# Shaping a nanobody against a DUF1905 protein

A proline, set in a loop and met by aromatic side chains from the starting nanobody, is the landmark of this site. The target is a DUF1905 domain-containing protein from Chloroflexota, possibly just one domain of it. Every structure and binding effect described here is predicted by computation, and none is measured.

Target sequence: MSTTVEKTFVATVQIEGSFIFVALPFSPRQIWGARPRYRVAGTINGIPVSGTLGALQQDYFLRLSKAWLRDSGIEPGTHVTVQLTVISSDT

Starting nanobody: QVQLQESGGGLEQAGDSLRLSCAASGLISDDDADGWFRQAPGKEREFVAYILTNNDFAYYTNSVKGRFTISRDNAKNTVYLQMNSLKPEDTAVYYCARSDLFSASSFADRFKYWGQGTQVTVSS

Modelled complex:
């Protein structure tokens, strides 16, 4: 089924060097179908977020900015609740 | 160029409901979102809710979940905020805003167009 779906999941805010991200614990292809890119929007712990998913060897992640993390008050390494859906604009 | 105008603010009692409207003019993109922010006296402006322009998914700050509902009427190019079970803590100037979701790194900086605000006052 290719109907647009919102996903809610638990993730950890991770930092590796200058790279701040949350990893998706599922395949976006399985949930939202194959797309040239996954542009997503939603919240992390009720804090608004959006971006284009990055990919590495079929694993997907949402990069976060340093400013976003600072303003969020979230401690890296803790569990957060993420809500995301894909934006249907496929350009 | 997008222009936004809020209406519907007023003085309410705790427990009451109020609906805010935001009339928009200008272009709408699938990459846009419409949102509501609020600023109480002496506090920073805070996120309340946003709704995606390309579908009906909406997102809320934790303190308003279950009480506030954002919606959009695309034919009228108008966004609504239905505020139920109002509390004195909801007292603020409410601003509607429009964003390009992918143009900047900070979510707040992505909201480029703002209305002038409408006052909501909730007495106990």
């Amino acid at each position: 089924m290719s109907t647009t779906v919102e996903k809610t999941f638990v993730a950890t805010v991770q930092i590796e060097g200058s790279f701040i991200f949350v990893a998706l614990p599922f395949s976006p292809r399985q949930i939202w179908g194959a797309r040239p890119r996954y542009r997503v929007a939603g919240t992390i712990n009720g804090i608004p977020v959006s971006g284009t998913l990055g990919a590495l060897q079929q694993d997907y992640f949402l990069r976060l900015s340093k400013a976003w993390l600072r303003d969020s008050g979230i401690e890296p390494g803790t569990h957060v609740t993420v809500q995301l859906t894909v934006i249907s604009s496929d350009t | 160029q997008v222009q936004l105008q809020e209406s519907g603010g007023g003085l309410e009692q705790a427990g009451d409901s109020l609906r805010l409207s935001c009339a928009a003019s200008g272009l709408i993109s699938d990459d846009d979102a419409d949102g509501w922010f609020r600023q109480a006296p002496g506090k920073e402006r805070e996120f309340v809710a946003y709704i995606l322009t390309n579908n009906d998914f909406a997102y809320y700050t934790n303190s308003v979940k279950g009480r506030f509902t954002i919606s959009r009427d695309n034919a009228k190019n108008t966004v609504y905020l239905q505020m139920n079970s109002l509390k004195p803590e909801d007292t603020a100037v409410y601003y509607c805003a429009r964003s390009d979701l992918f143009s900047a790194s900070s979510f707040a900086d992505r909201f480029k167009y703002w209305g002038q605000g409408t006052q909501v006052t909730v007495s106990s």

Numbering runs sequentially along each chain, without an antibody scheme. All mutations are in the nanobody's binding loops, CDR1 to CDR3, and each variant is built on and compared with the best design so far.

## F107W

What happens when F107 in CDR3 becomes tryptophan? The predicted loss is large. F107 rests against that proline, the target's P48, and neighboring V49, whereas the variant has no reliable binding position. The larger ring may not fit in these surroundings, so the starting design stays.

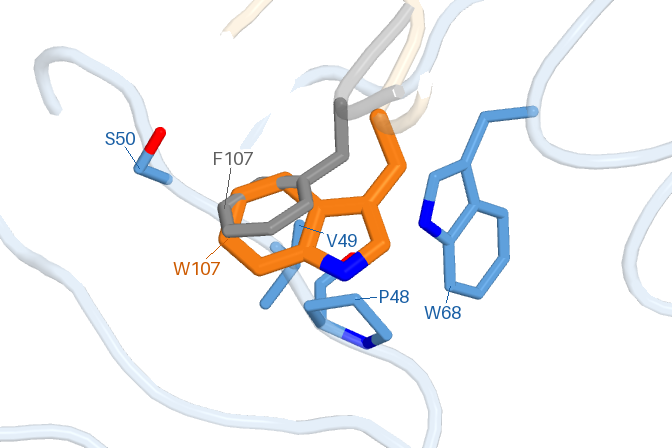
F107W overlaid on the earlier complex near target P48, V49 and W68, with the old side chain gray, the new one orange and target residues blue. Only one of the repeated predictions is pictured each time, with dashes for its possible hydrogen bonds; the description keeps to bonds found in a majority of the models.

## A108R

How does arginine fare at position 108 in CDR3? A108R ranks higher and is carried forward. Alanine has no lasting contact, while arginine just reaches the target's helical D71, where opposite charges may help. The binder's F107 also picks up target S50, and its N54 gains a hydrogen bond to the target's S88 backbone.

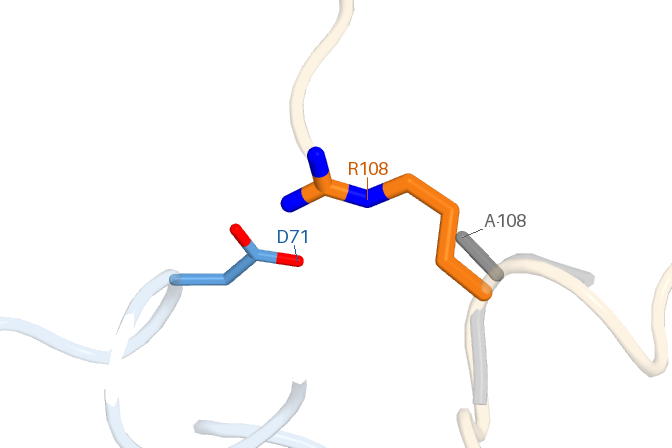
A108R beside target D71.

## Y50R, F57H, L101G and S106G

What comes of changing CDR2 and CDR3 together in this way? The calculation strongly disfavors the variant, and it is dropped. Y50 normally covers the target's G42 and P48 and hydrogen-bonds to its backbone, while F57 lies across target T4, E6 and T85. No dependable complex emerges. Altered ring packing or a glycine-loosened CDR3 could be responsible.

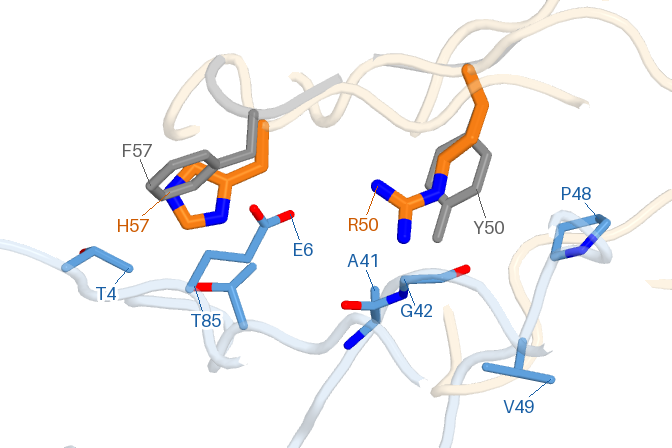
Y50R and F57H overlaid on the earlier complex near target E6, G42, P48 and T85.

## Y59N and F102Y

What if CDR2 gives up a tyrosine and CDR3 acquires one? This pair ranks far lower and is discarded. Y59 hydrogen-bonds to the target's E6 and spans A41 to T43 and Q83; F102 sits against target R39, S50, G51 and I87. The variant's placement is uncertain. Asparagine probably cannot cover the same ground as Y59, though neither mutation is isolated.

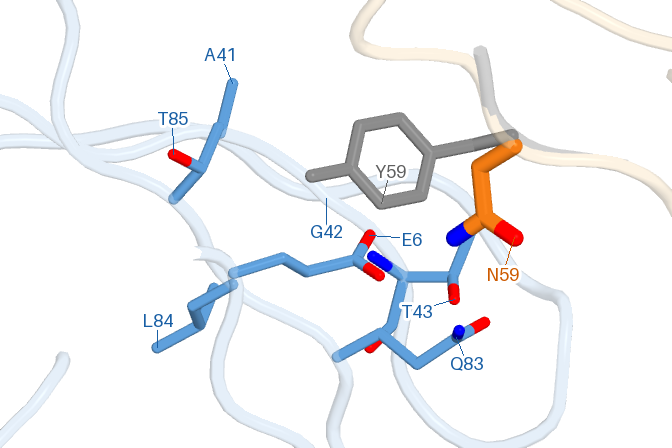
Y59N overlaid on the earlier complex near target E6, T43 and Q83.

## L101F

What does a ring do at position 101 in CDR3? L101F brings a predicted loss, so leucine stays. L101 touches the target's S50 and bonds to it through its own backbone. Phenylalanine has the same backbone, yet the model cannot place this variant reliably, suggesting that its bulk disturbs the loop.

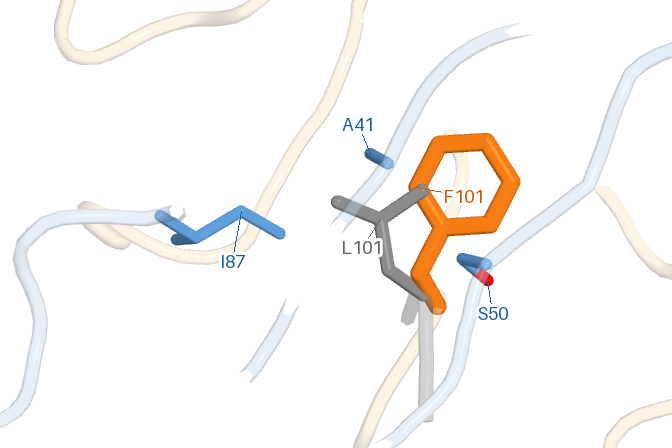
L101F near target A41, S50 and I87.

## F107W and R110W

How does CDR3 fare with tryptophan at both 107 and 110? The pair is favored by the calculation and becomes the best design so far. W110 trades arginine's hydrogen bonds to the target's S50 for packing across P48, V49 and S50. W107 leaves the target's V49 and S50, keeps P48 and reaches I47 and W68. The binder's S105 and S106 also gain hydrogen bonds to target S65 and D71, respectively.

F107W alone gives a large predicted loss, so its effect seems to depend on its neighbors, now R108 and W110.

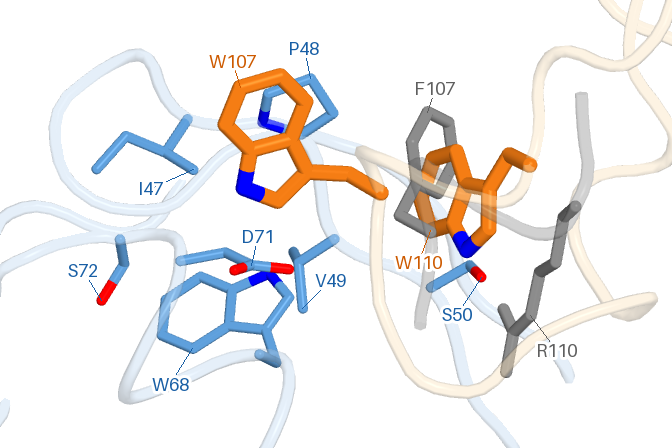
F107W and R110W near target I47, P48, V49, S50 and W68.

## L52F

What follows from enlarging L52 in CDR2? L52F ranks lower and is not kept. Leucine leans on the target's I87, and phenylalanine extends that contact to A41 and T85. The contacts do not explain the result: touching more of the target is no guarantee of a predicted gain.

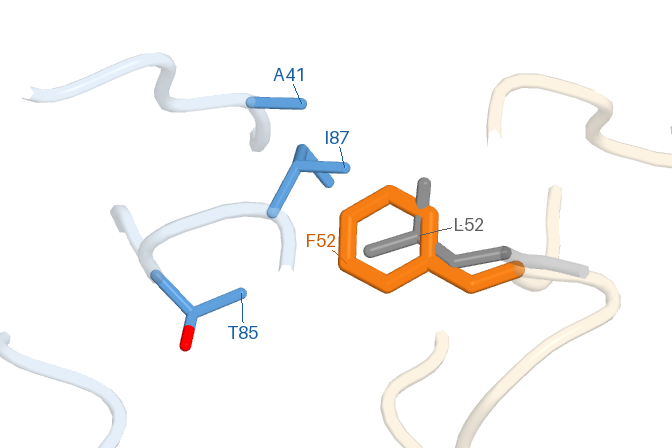
L52F near target A41, T85 and I87.

## Y50T and F57V

What if small, branched side chains replace these CDR2 rings? A large predicted loss follows, and the variant is set aside. Threonine is probably too short to match Y50's hydrogen bond to the target's G42 backbone, and valine offers less surface than F57. Without a trustworthy complex, this variant cannot separate the effects.

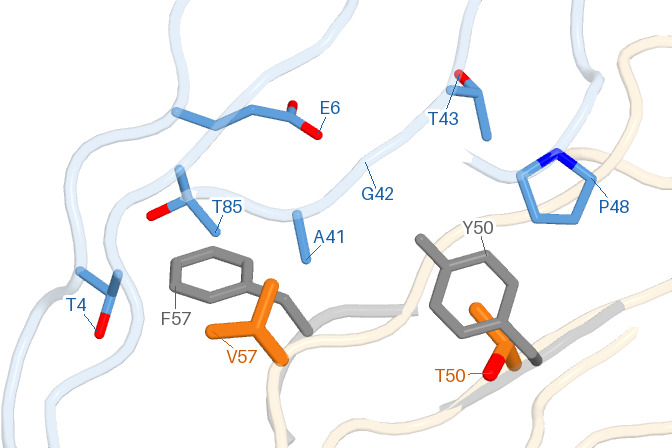
Y50T and F57V near target E6, G42, P48 and T85.

## L52K, N55Y, F57Y and Y59S

How does this broader rewrite of CDR2 fare? It ranks far lower and goes no further. Lysine puts a charge where leucine meets the target's nonpolar I87, N55Y replaces a hydrogen-bond partner of the target's V86 backbone, and serine removes Y59's ring. These changes, or the hydroxyl added at 57, might explain why no clear binding position is found.

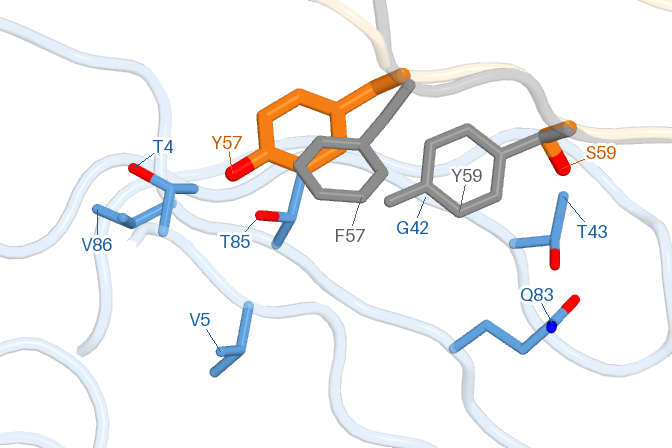
F57Y and Y59S overlaid on the earlier complex near target T4, T43, Q83 and T85.

## F57V and R108K

What about valine at 57 with lysine at 108? The ranking is essentially unchanged, and the best design so far stands. V57 keeps the target's E6 and T85 but gives up T4 and V5, while K108 preserves a positive charge against target D71. Since valine is tolerated here, Y50T is the likelier culprit in the earlier pair.

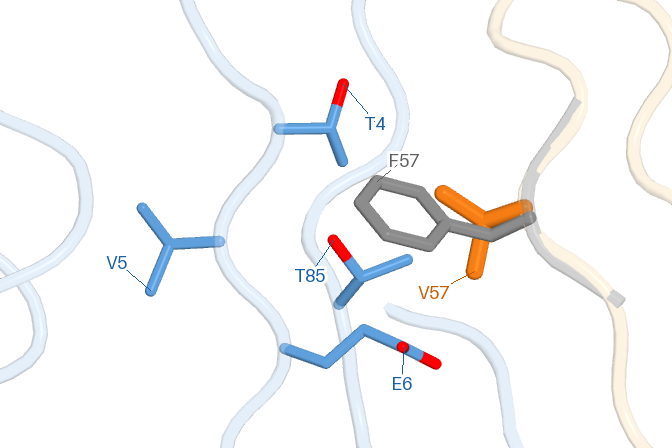
F57V near target T4, V5, E6 and T85.

## D31S, Y50T, L101N and F102D

What happens with these polar substitutions across all the binding loops? They are heavily disfavored by the calculation and left behind. CDR1's D31 loses the charge that pairs with the target's R39, Y50 loses its ring, and CDR3 loses nonpolar surface near target S50 and I87. The resulting complex is too uncertain to single out a cause.

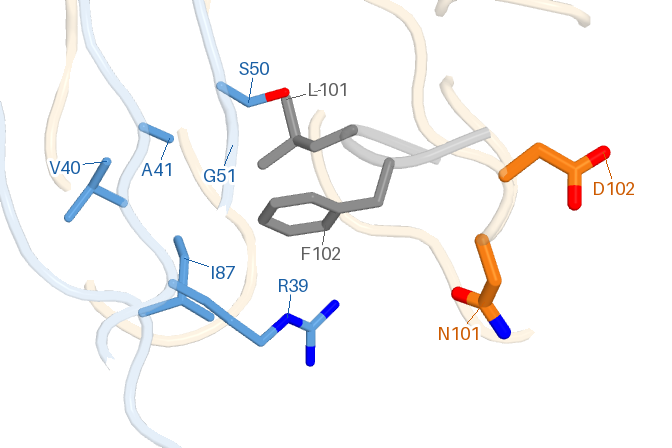
L101N and F102D overlaid on the earlier complex near target R39, S50 and I87.

## F102Y and S106G

How does CDR3 respond to a hydroxyl added at 102 and removed at 106? There is no clear predicted change, and neither mutation is adopted. Of the former target contacts, Y102 keeps only R39, while G106 gives up A67, W68 and D71. The salt bridge from binder D31 to target R39 also disappears. These losses leave the steady ranking unexplained, but the result points toward Y59N in the earlier F102Y pair.

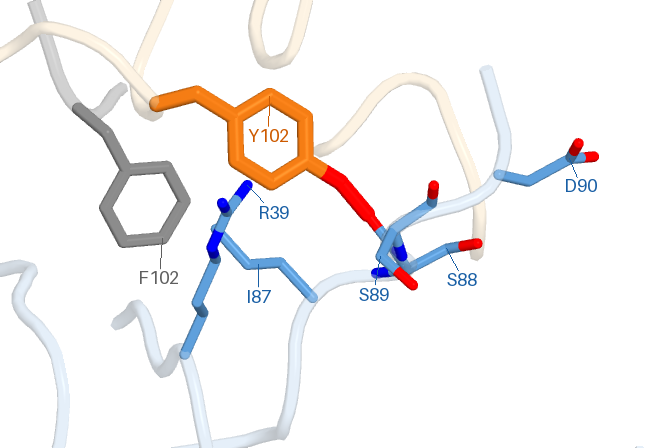
F102Y near target R39 and I87, with the old binder overlaid on the new complex.

## D30E

What does a longer acid do at position 30 in CDR1? D30E ranks about level and is not taken up. Aspartate has no regular partner, and glutamate only grazes the target's I87 to S89, apparently too lightly to matter.

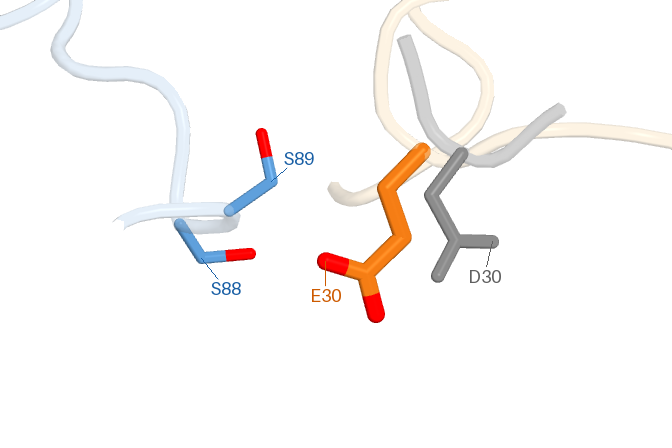
D30E near target S88 and S89.

## Y50H, L52I, N55I and S105P

How do these CDR2 mutations fare alongside a proline in CDR3? The predicted loss is severe, and they are discarded. Histidine shortens Y50's reach toward the target's G42, and the isoleucines alter the side chains facing target V86 and I87. Proline lacks the backbone NH that S105 may use to bond to target S65. Any of these could underlie the unsettled binding position.

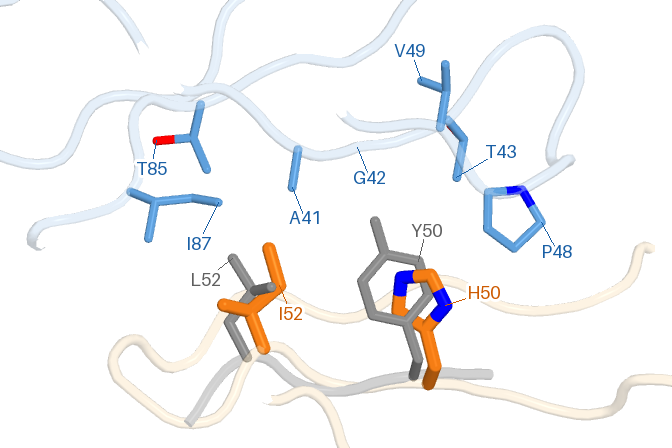
Y50H and L52I near target G42, P48 and I87.

## F57P and L101F

What results from proline at 57 with phenylalanine at 101? The variant ranks lower and is dropped. P57 retains the target's T4 and T85 but loses V5 and E6. F101 makes no stable contact, and the adjacent F102 slips off target R39 and G51. This fits the earlier L101F result, though proline may contribute.

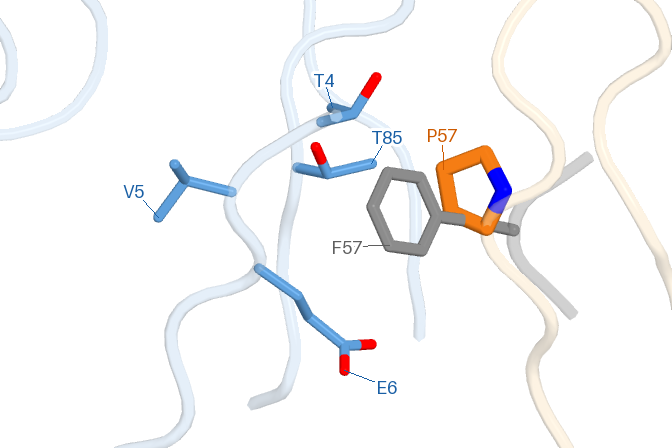
F57P near target T4, V5, E6 and T85.

## L52Y, A58V, F102M and S105R

What comes of these mutations across CDR2 and CDR3? The calculation disfavors them by a wide margin, so none is retained. Larger side chains replace L52 beside the target's I87, A58 near its E6 and S105 beside its S65, while flexible methionine replaces F102's ring. Crowding is plausible, but there is no convincing complex to confirm it.

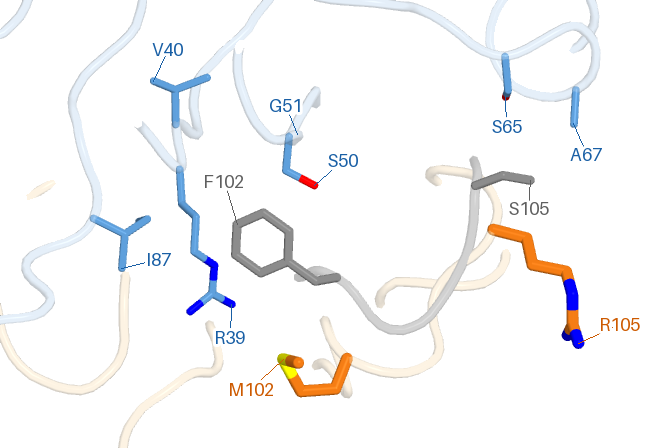
F102M and S105R overlaid on the earlier complex near target R39, S50, S65 and I87.

## D30E, D32T, N54V and A104S

How does this set, spread over all the loops, compare? It yields a predicted gain and is carried forward. V54 settles against the target's I87, which asparagine only brushes, a sensible nonpolar match. S104 gains a backbone hydrogen bond to target S50 as L101 loses its own. E30 remains peripheral and T32 has no regular contact. D30E alone changes little, but the credit cannot be divided further.

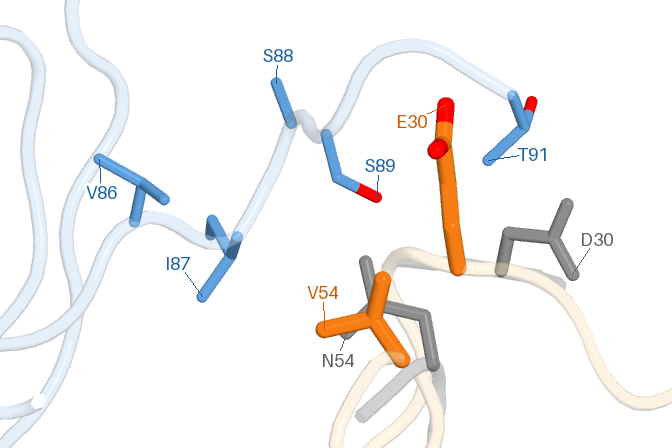
N54V and D30E near target I87, S88 and S89.

## D31N and S105D

What if an acid leaves CDR1 and another enters CDR3? This variant ranks higher, and both mutations are kept. N31 gives up the salt bridge to the target's R39. D105 keeps serine's hydrogen bond to the target's S65 backbone, adds bonds to the S65 side chain and W68, and lies against W68. These contacts may outweigh the lost bridge, although neither mutation is tested alone.

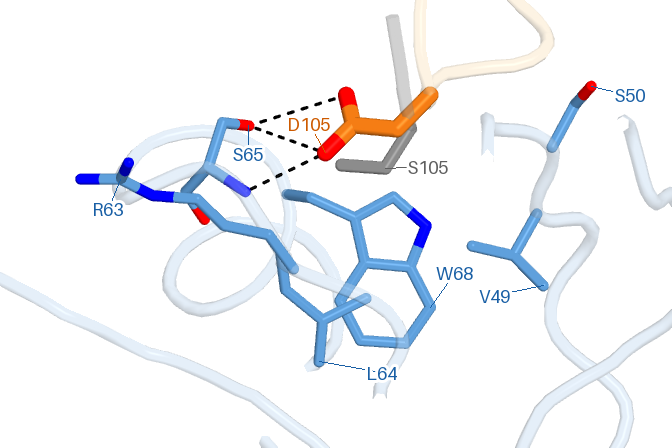
S105D near target L64, S65 and W68.

## Y50P, V54I, F102Y and D105T

What happens when these contact positions change together? The variant ranks far lower and is not kept. Proline removes Y50's aromatic ring and hydroxyl, and threonine removes D105's carboxylate beside the target's S65, while I54 and Y102 add bulk near target I87. No credible complex remains. Every variant that replaces Y50 fares this badly, though always with other mutations present.

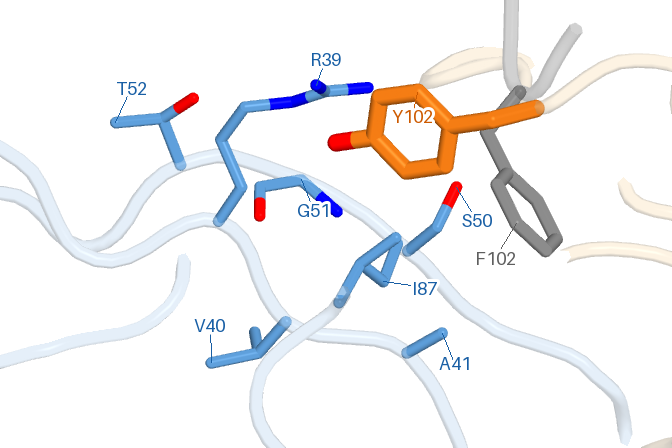
F102Y near target R39, A41, S50 and I87.

## What this target wants from a binder

The best design overall carries D30E, D31N, D32T, N54V, A104S, S105D, F107W, A108R and R110W. It ranks far higher than the start, and its interface is predicted with confidence.

Final nanobody: QVQLQESGGGLEQAGDSLRLSCAASGLISENTADGWFRQAPGKEREFVAYILTVNDFAYYTNSVKGRFTISRDNAKNTVYLQMNSLKPEDTAVYYCARSDLFSSDSWRDWFKYWGQGTQVTVSS

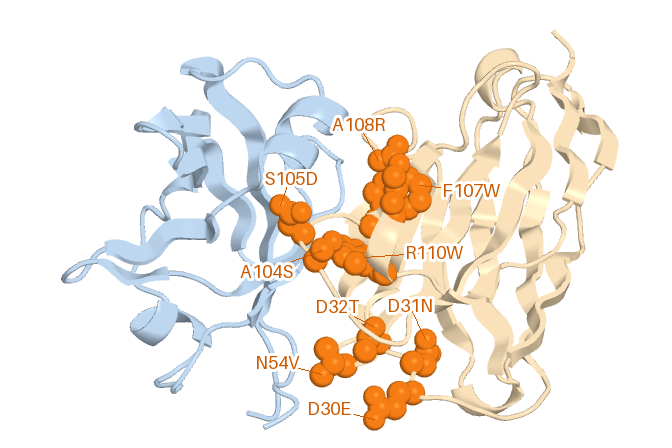
The final complex, with the target pale blue, the binder pale orange and side chains that differ from the start as orange spheres.

The predictions favor aromatic cover for the target's P48, supplied by the binder's framework F47, Y50, W107 and W110, with Y50 also bonding to the target's G42 backbone. They favor Y59 across target E6, T43 and Q83, and nonpolar L52, V54 and F102 around target I87. At the target's helical edge, they favor an aspartate at binder position 105 against S65 and W68, and a positive charge at 108 facing D71.

Binder position 57 tolerates valine and 102 tolerates tyrosine in the pairs tried, and the D31 salt bridge appears dispensable. The calculations argue against phenylalanine at 52 or 101, against F107W on its own and, on the evidence of combined mutations only, against replacing Y50 or shrinking Y59.